# Shaping an antibody interface against UPF0250 protein COB30_24000

The target is UPF0250 protein COB30_24000 from an Ectothiorhodospiraceae bacterium.

Target sequence: MSTDDTDNNGKNNGINNGNNGDRATNRNHSDDLESVIKYPCEFPVKAMGKNDAQLEAAVLDIIHRHAPGLKEGAIKTRPSSNGKYLSITITITAQNRAQLDAIYQELTDCERVLMAL

Starting antibody Fv, numbered sequentially along each chain: VH: QVQLQQSGAELVKPGASVKISCKASGYDFTKTLINWVKQRPGKGLEWIGQIIAEDDEVNYNGKFKGKATLTADKSSSTAYMQFSSLTSEDSAVYFCARMGFFPGHDKNYWGQGTTLTVSS VL: DIQMTQTTSSLSASLGDRVSISCRASQDISSFLNWYQQKPDGTVKLLIHYAKFSASGVPSRFSGSGFGTDYSLTITNLEQEDIATYFCQQLDDSPYTFGAGTKLEIK

Predicted complex (target, then binder):
């Protein structure tokens, strides 16, 4: 068995961009496997809503429950040009698609979240 | 289920005003954000702005500030885009759309488009 | 404003081919990028969210890649139904600008 990146466990190459299937043994253009996001990966979860502390607290609560152990500097915010709306980006180490789906389901259900990217 | 249904094609003269509608159904309009997009032949797509129906707050692309006015009517679940002082440069297809939700929790919907023709 | 550049305005290919459509941002957009397909009848459909996640119902022959400022949409095993114009859009910061589009034709 080749050890050349066939195991993407423990290597975050920032590539969880879906251009490489980790189980693909042969690639050709006609039946190529869809690019698969390789977990674990750094994933910036972005949510937007009204600019108040309650938005930030709600988004952090959702993220922390599904992805505890956020690194320092994981949270970035950017207000809209008129200052009334806030974009919050929280970078997590995503473990699998189910984790991301759970996060986005809660963000979608959150009344304070107007967009989740 | 979820639909964004736009008003029909408009043929207008230069200098006139027009109001295009986008009726939402199948979800709670008051907690949504509706985007508007312009498409001229050969010019691609241009983001006009977005409106939050709950409080009528609008974030405009500066290119369209003063040209387009975005409003919403919560009681009819309808977003509107109004132009004034129309010129031939305003001839385009205009879309309303919900954008920005992660696939699988899909809140990404586009209206069918409204063709506006400004001709003398 | 973030400028989105699709340098190829049109692309001609054969059925069964593999093509890639490029999109470049004027600054790092942290993969907050969507790909859209506009069919000849004018209908617009989301293909790819966050640079690489497929929307519901999108065939697996469509895939997205890239990070930072450089992104691409790859279509394999081209089919007749893939005749369309493809747009990228950044959603990192407003105004949420689009590329000029790449028209795909099947020869």
């Amino acid at each position: 068995m080749s050890t050349d990146d066939t195991d993407n466990n423990g290597k975050n190459n920032g590539i969880n961009n879906g251009n490489n299937g980790d189980r693909a043994t042969n690639r050709n253009h006609s039946d190529d496997l869809e690019s698969v996001i390789k977990y674990p990966c750094e994933f910036p979860v972005k949510a937007m809503g009204k600019n108040d502390a309650q938005l930030e607290a709600a988004v952090l609560d959702i993220i922390h429950r599904h992805a505890p152990g956020l690194k320092e500097g994981a949270i970035k915010t950017r207000p809209s040009s008129n200052g009334k709306y806030l974009s919050i980006t929280i970078t997590i180490t995503a473990q699998n698609r189910a984790q991301l789906d759970a996060i986005y389901q809660e963000l979608t259900d959150c009344e304070r979240v107007l967009m989740a990217l | 289920q979820v639909q964004l249904q736009q008003s029909g094609a408009e043929l207008v003269k230069p200098g006139a005003s027009v109001k295009i509608s986008c009726k939402a159904s199948g979800y709670d309009f008051t907690k949504t954000l509706i985007n508007w997009v312009k498409q001229r032949p050969g010019k691609g797509l241009e983001w006009i702005g977005q409106i939050i129906a709950e409080d009528d707050e609008v974030n405009y692309n500066g290119k369209f500030k003063g040209k387009a006015t975005l409003t919403a009517d919560k009681s009819s679940s309808t977003a509107y885009m109004q132009f004034s002082s129309l010129t031939s440069e305003d001839s385009a297809v205009y879309f309303c759309a919900r954008m920005g939700f992660f696939p699988g929790h899909d809140k990404n919907y586009w209206g069918q488009g409204t063709t506006l023709t400004v001709s003398s | 404003d973030i400028q989105m550049t699709q340098t190829t305005s049109s692309l001609s290919a054969s059925l069964g081919d593999r093509v890639s459509i490029s999109c470049r941002a004027s600054q790092d957009i942290s993969s907050f990028l969507n790909w859209y397909q506009q069919k000849p009848d004018g209908t617009v459909k989301l293909l790819i969210h966050y640079a690489k996640f497929s929307a519901s119902g999108v065939p697996s022959r469509f895939s997205g890649s890239g990070f930072g400022t450089d992104y691409s949409l790859t279509i394999t095993n081209l089919e007749q139904e893939d005749i369309a114009t493809y747009f990228c859009q950044q959603l990192d910061d407003s105004p949420y600008t689009f590329g000029a589009g790449t028209k795909l034709e099947i020869k």

All structures and binding outcomes here are computed predictions, with no experiment behind them.

## The heavy-chain and light-chain loops

The first candidate changes F to D at heavy-chain position 102, K to S at light-chain position 52 and F to N at light-chain position 53. Its predicted hold on the target is looser. Heavy-chain D102 loses a backbone hydrogen bond to target A116 and sits near the like-charged target D101, while the smaller light-chain residues give up packing against target I37. Either change could hurt, and the starting antibody remains the working design.

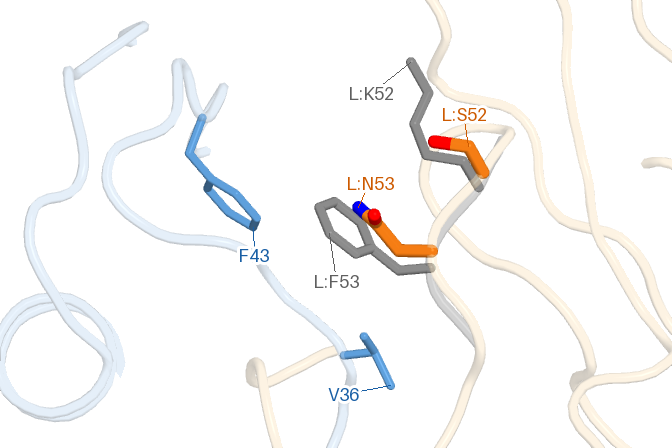
Light-chain K to S at position 52 and F to N at position 53 near target V36 and F43, with old side chains gray, new ones orange and target residues blue. These views use one predicted model apiece and draw its polar contacts as dashes; the text follows the consensus of the predictions, so the two can differ.

Relative to the working design, S to R at light-chain position 30 weakens the predicted association. The serine only grazes target P44, and the mutant cannot be placed reliably, so contacts offer no explanation.

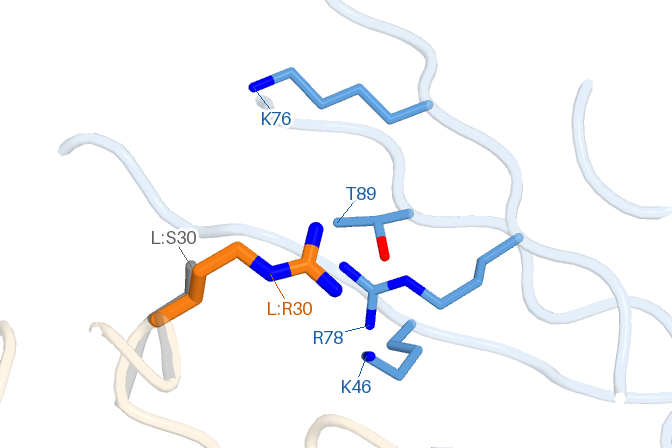
Light-chain S to R at position 30, overlaid on the earlier pose, with target K46, K76, R78 and T89.

With L to A at heavy-chain position 33 and D to R at light-chain position 92, the modelled complex is far weaker. The leucine rests against target L114 and M115, and the aspartate forms salt bridges with target K46 and R78. The new pose is uncertain, but lost packing and charge repulsion are both plausible causes.

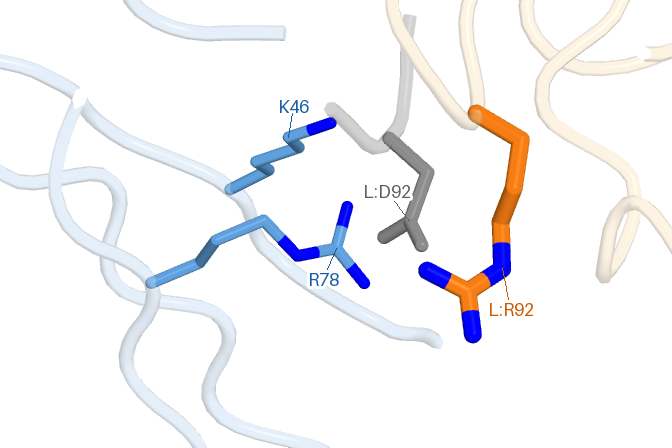
Light-chain D to R at position 92, with target K46 and R78.

For predicted binding, L to D at heavy-chain position 33 is harmful on its own. Aspartate leaves target L114 and scarcely reaches M115, suggesting that a short, charged side chain suits this nonpolar patch poorly.

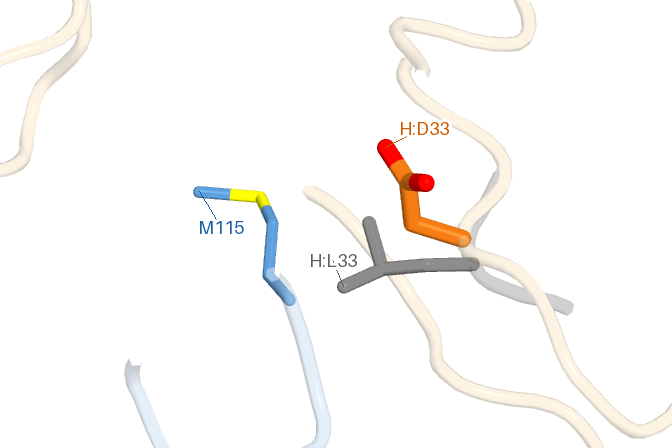
Heavy-chain L to D at position 33, beside target M115.

The next candidate pairs F to V at heavy-chain position 101 with L to F at light-chain position 91. The computed hold is looser. The antibody adopts a different pose, in which heavy-chain V101 lacks the backbone hydrogen bond to target A116 and the packing against T108, L114 and M115. Light-chain residue 91 trades contact with target L117 for a backbone hydrogen bond to K46.

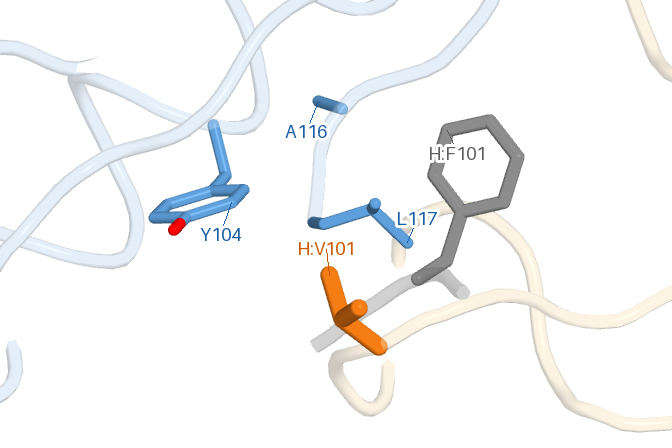
Heavy-chain F to V at position 101, with target Y104, A116 and L117.

Together, P to F at heavy-chain position 103, K to I at light-chain position 52 and S to D at light-chain position 94 strengthen the predicted association. Where proline only brushed target R97, heavy-chain F103 lies against target L100 and Y104. Light-chain D94 adds hydrogen bonds to target S81, while light-chain I52 leaves target N17 and I37 and just reaches V36. The new packing and hydrogen bonds may both contribute, and all three mutations enter the working design.

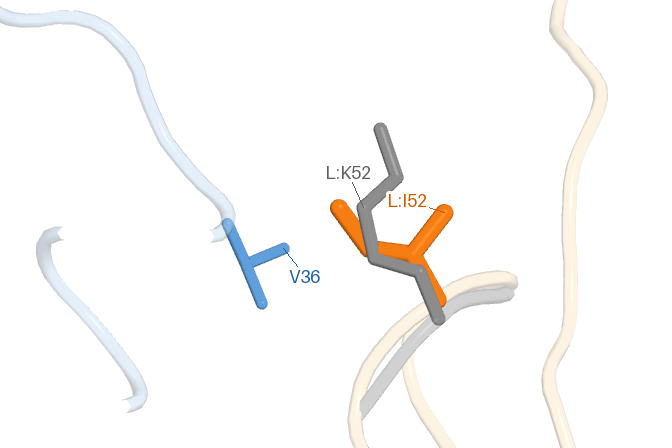
Light-chain K to I at position 52, beside target V36.

When F to D at heavy-chain position 102 and I to F at light-chain position 52 are introduced, the predicted complex is weaker. The aspartate hydrogen-bonds to target T108 but gives up packing against Y104 and L117, probably a poor exchange. The new light-chain ring finds no lasting partner.

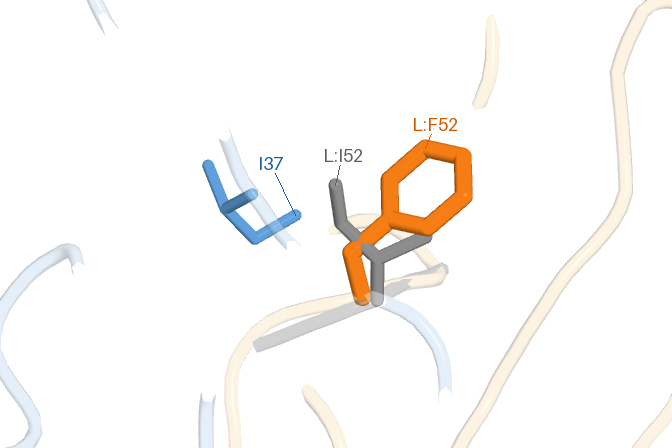
Light-chain I to F at position 52, with target I37.

## Along the target's strands

The combination of L to I at heavy-chain position 33 and I to V at heavy-chain position 51 harms predicted binding. Heavy-chain L33 packs against target Y85, L114 and M115, whereas isoleucine only skims M48, L114 and M115. Heavy-chain residue 51 loses a marginal contact with target Y85. Side-chain shape may matter at heavy-chain position 33, although the two mutations are not separated.

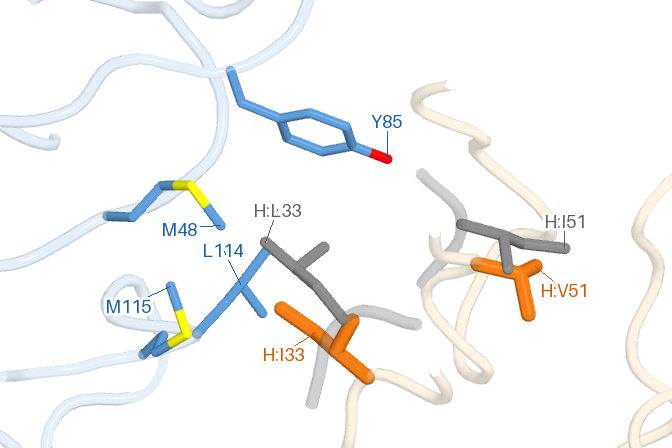
Heavy-chain L to I at position 33 and I to V at position 51, with target M48, Y85, L114 and M115.

Changing D to E at light-chain position 92 leaves the predicted hold about the same. Glutamate keeps the salt bridge and backbone hydrogen bond with target K46, though the hydrogen bond to R78 is lost. Either acid seems to serve, and the working design keeps aspartate.

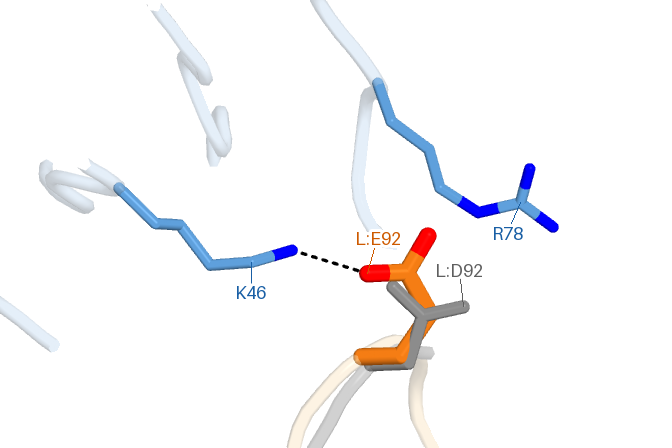
Light-chain D to E at position 92, with target K46 and R78.

Compared with the working design, F to E at light-chain position 32 greatly weakens the computed association. The ring covers target P44, K46 and L117. Glutamate contacts only target K46, and its new salt bridge apparently cannot replace that broad packing.

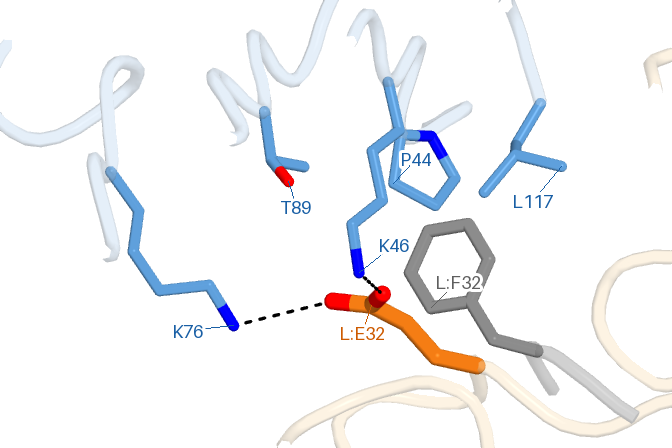
Light-chain F to E at position 32, with target P44, K46, K76, T89 and L117.

With F to L at light-chain position 32, the modelled complex is also far weaker. Leucine retains target K46 and L117 but loses P44. Hydrophobicity alone therefore seems insufficient, and both replacements point to a need for the large, flat ring.

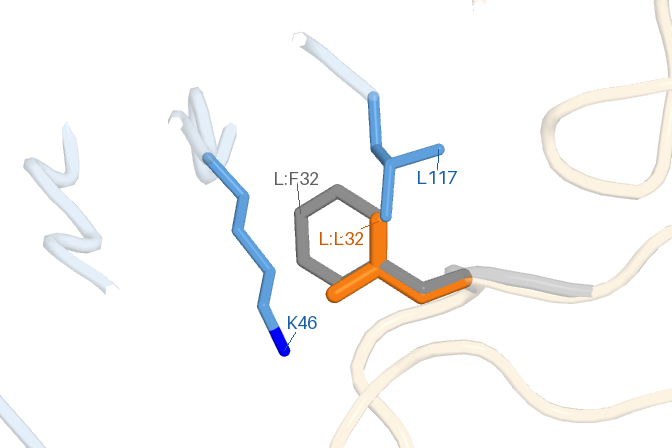
Light-chain F to L at position 32, with target K46 and L117.

For predicted binding, F to H at heavy-chain position 101 with F to M at heavy-chain position 102 is beneficial. Histidine still packs against target T108, V113 and M115, and adds hydrogen bonds to the backbone of V113 and A116, which a phenyl ring cannot make. Methionine leaves target Y104, stays against L117 and pairs its backbone with that of A116. These bonds plausibly secure the loop along the target strand, and both mutations are carried forward.

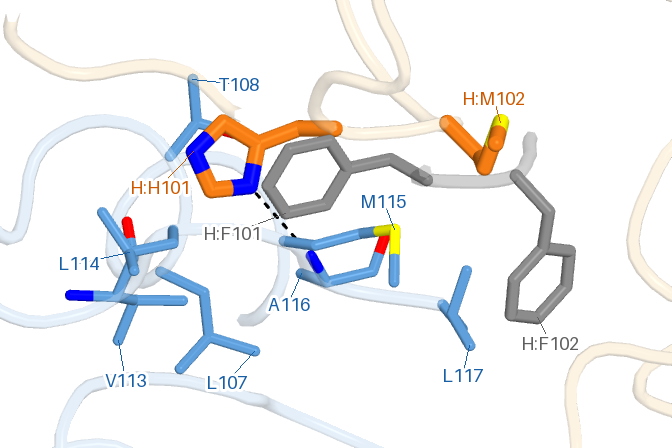
Heavy-chain F to H at position 101 and F to M at position 102, with target L107, T108 and V113 through L117.

## Around target Y104 and Y85

Another candidate changes F to E at heavy-chain position 103, I to V at light-chain position 52 and D to Y at light-chain position 92. The predicted hold is far looser. Heavy-chain E103 swaps packing against target Y104 and L117 for a salt bridge to R97, close to the acidic target D101. Light-chain Y92 loses the salt bridge to target K46, while light-chain V52 preserves contact with target I37. Heavy-chain H101 also slips off target V113 and L114, so several losses may add up.

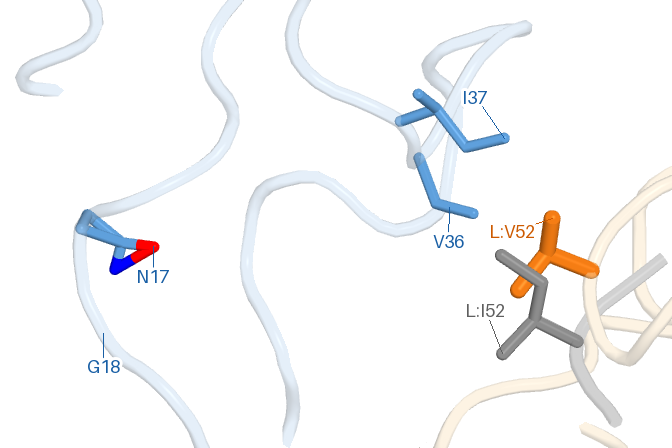
Light-chain I to V at position 52, with target N17, G18, V36 and I37.

Relative to the working design, I to D at heavy-chain position 52 weakens the modelled association. Aspartate gains a salt bridge with target K50 but loses Y85, and heavy-chain H101 again parts from target V113 and L114. The charge pair apparently does not repay these losses.

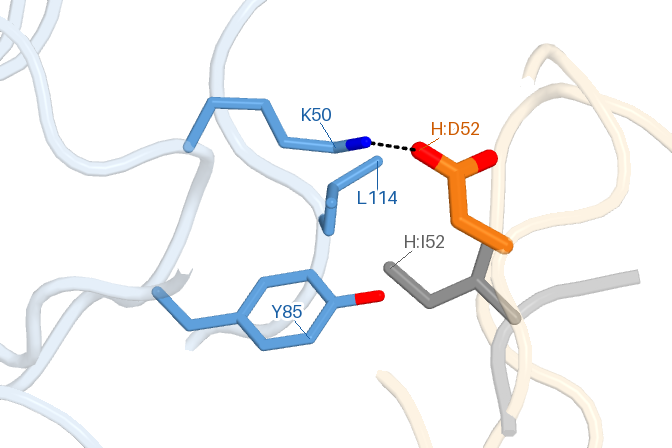
Heavy-chain I to D at position 52, with target K50, Y85 and L114.

When the heavy chain takes E to D at position 57, V to N at position 58 and F to Q at position 103, the predicted complex is far weaker. The first two add polar contacts with target K50 and Y85. Glutamine, however, abandons target Y104 and L117 for R97, and heavy-chain H101 loses target T108 and V113. Removing the ring is a plausible cause, though it is not tested alone.

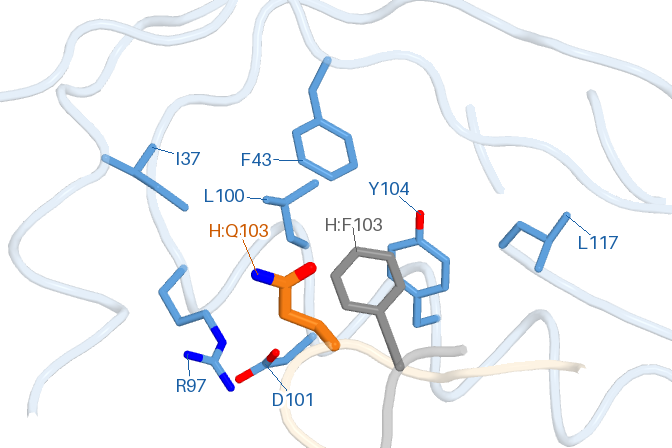
Heavy-chain F to Q at position 103, with target residues including R97, Y104 and L117.

The mutation I to L at heavy-chain position 52 benefits predicted binding and is kept. Leucine touches the same target residues, Y85 and L114, but the pose shifts. Heavy-chain E54 gains a salt bridge to target K50, and heavy-chain N59 a hydrogen bond to the backbone of target N82. In exchange, heavy-chain L33 leaves target L114, and heavy-chain E57 loses its salt bridge to target K84. The different branching may let the loop settle more favorably.

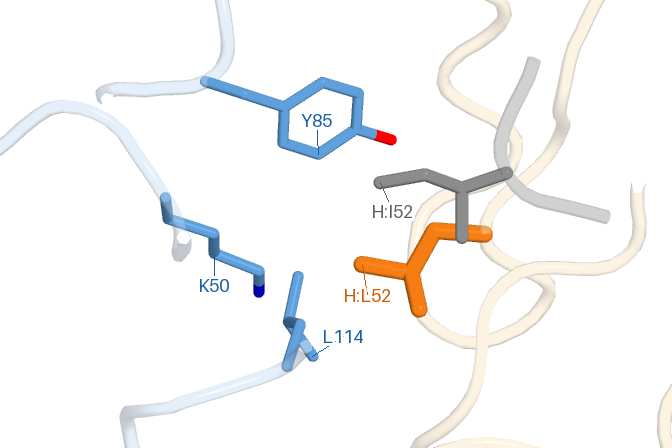
Heavy-chain I to L at position 52, with target K50, Y85 and L114.

## The interface as a whole

This working design is the best overall, with a confidently modelled interface and far better predicted binding than the start. It carries heavy-chain L52, H101, M102 and F103, and light-chain I52 and D94.

Final sequence: VH: QVQLQQSGAELVKPGASVKISCKASGYDFTKTLINWVKQRPGKGLEWIGQILAEDDEVNYNGKFKGKATLTADKSSSTAYMQFSSLTSEDSAVYFCARMGHMFGHDKNYWGQGTTLTVSS VL: DIQMTQTTSSLSASLGDRVSISCRASQDISSFLNWYQQKPDGTVKLLIHYAIFSASGVPSRFSGSGFGTDYSLTITNLEQEDIATYFCQQLDDDPYTFGAGTKLEIK

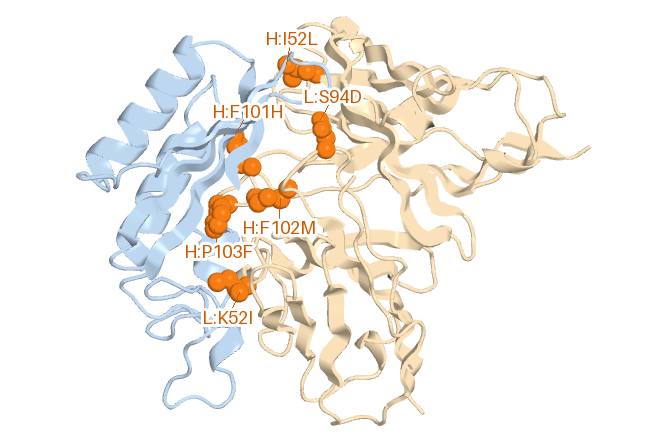
The final complex, with the target pale blue, the binder pale orange and side chains that differ from the start as orange spheres.

The predictions favor a heavy-chain loop that both packs and hydrogen-bonds along target V113 to L117: a polar ring at heavy-chain position 101, a nonpolar side chain at 102 and an aromatic one at 103, facing target Y104. These preferences come from combined mutations. Single mutations support phenylalanine at light-chain position 32, over target P44, K46 and L117, and leucine at heavy-chain positions 33 and 52.

Around this core, the models favor an acid at light-chain position 92, facing target K46 and R78. The final model also pairs heavy-chain E54 and D55 with target K50, and light-chain D94 with target S81. The predictions argue against replacing packed nonpolar side chains with acids, even for a new salt bridge, and against treating similar hydrophobic residues as interchangeable.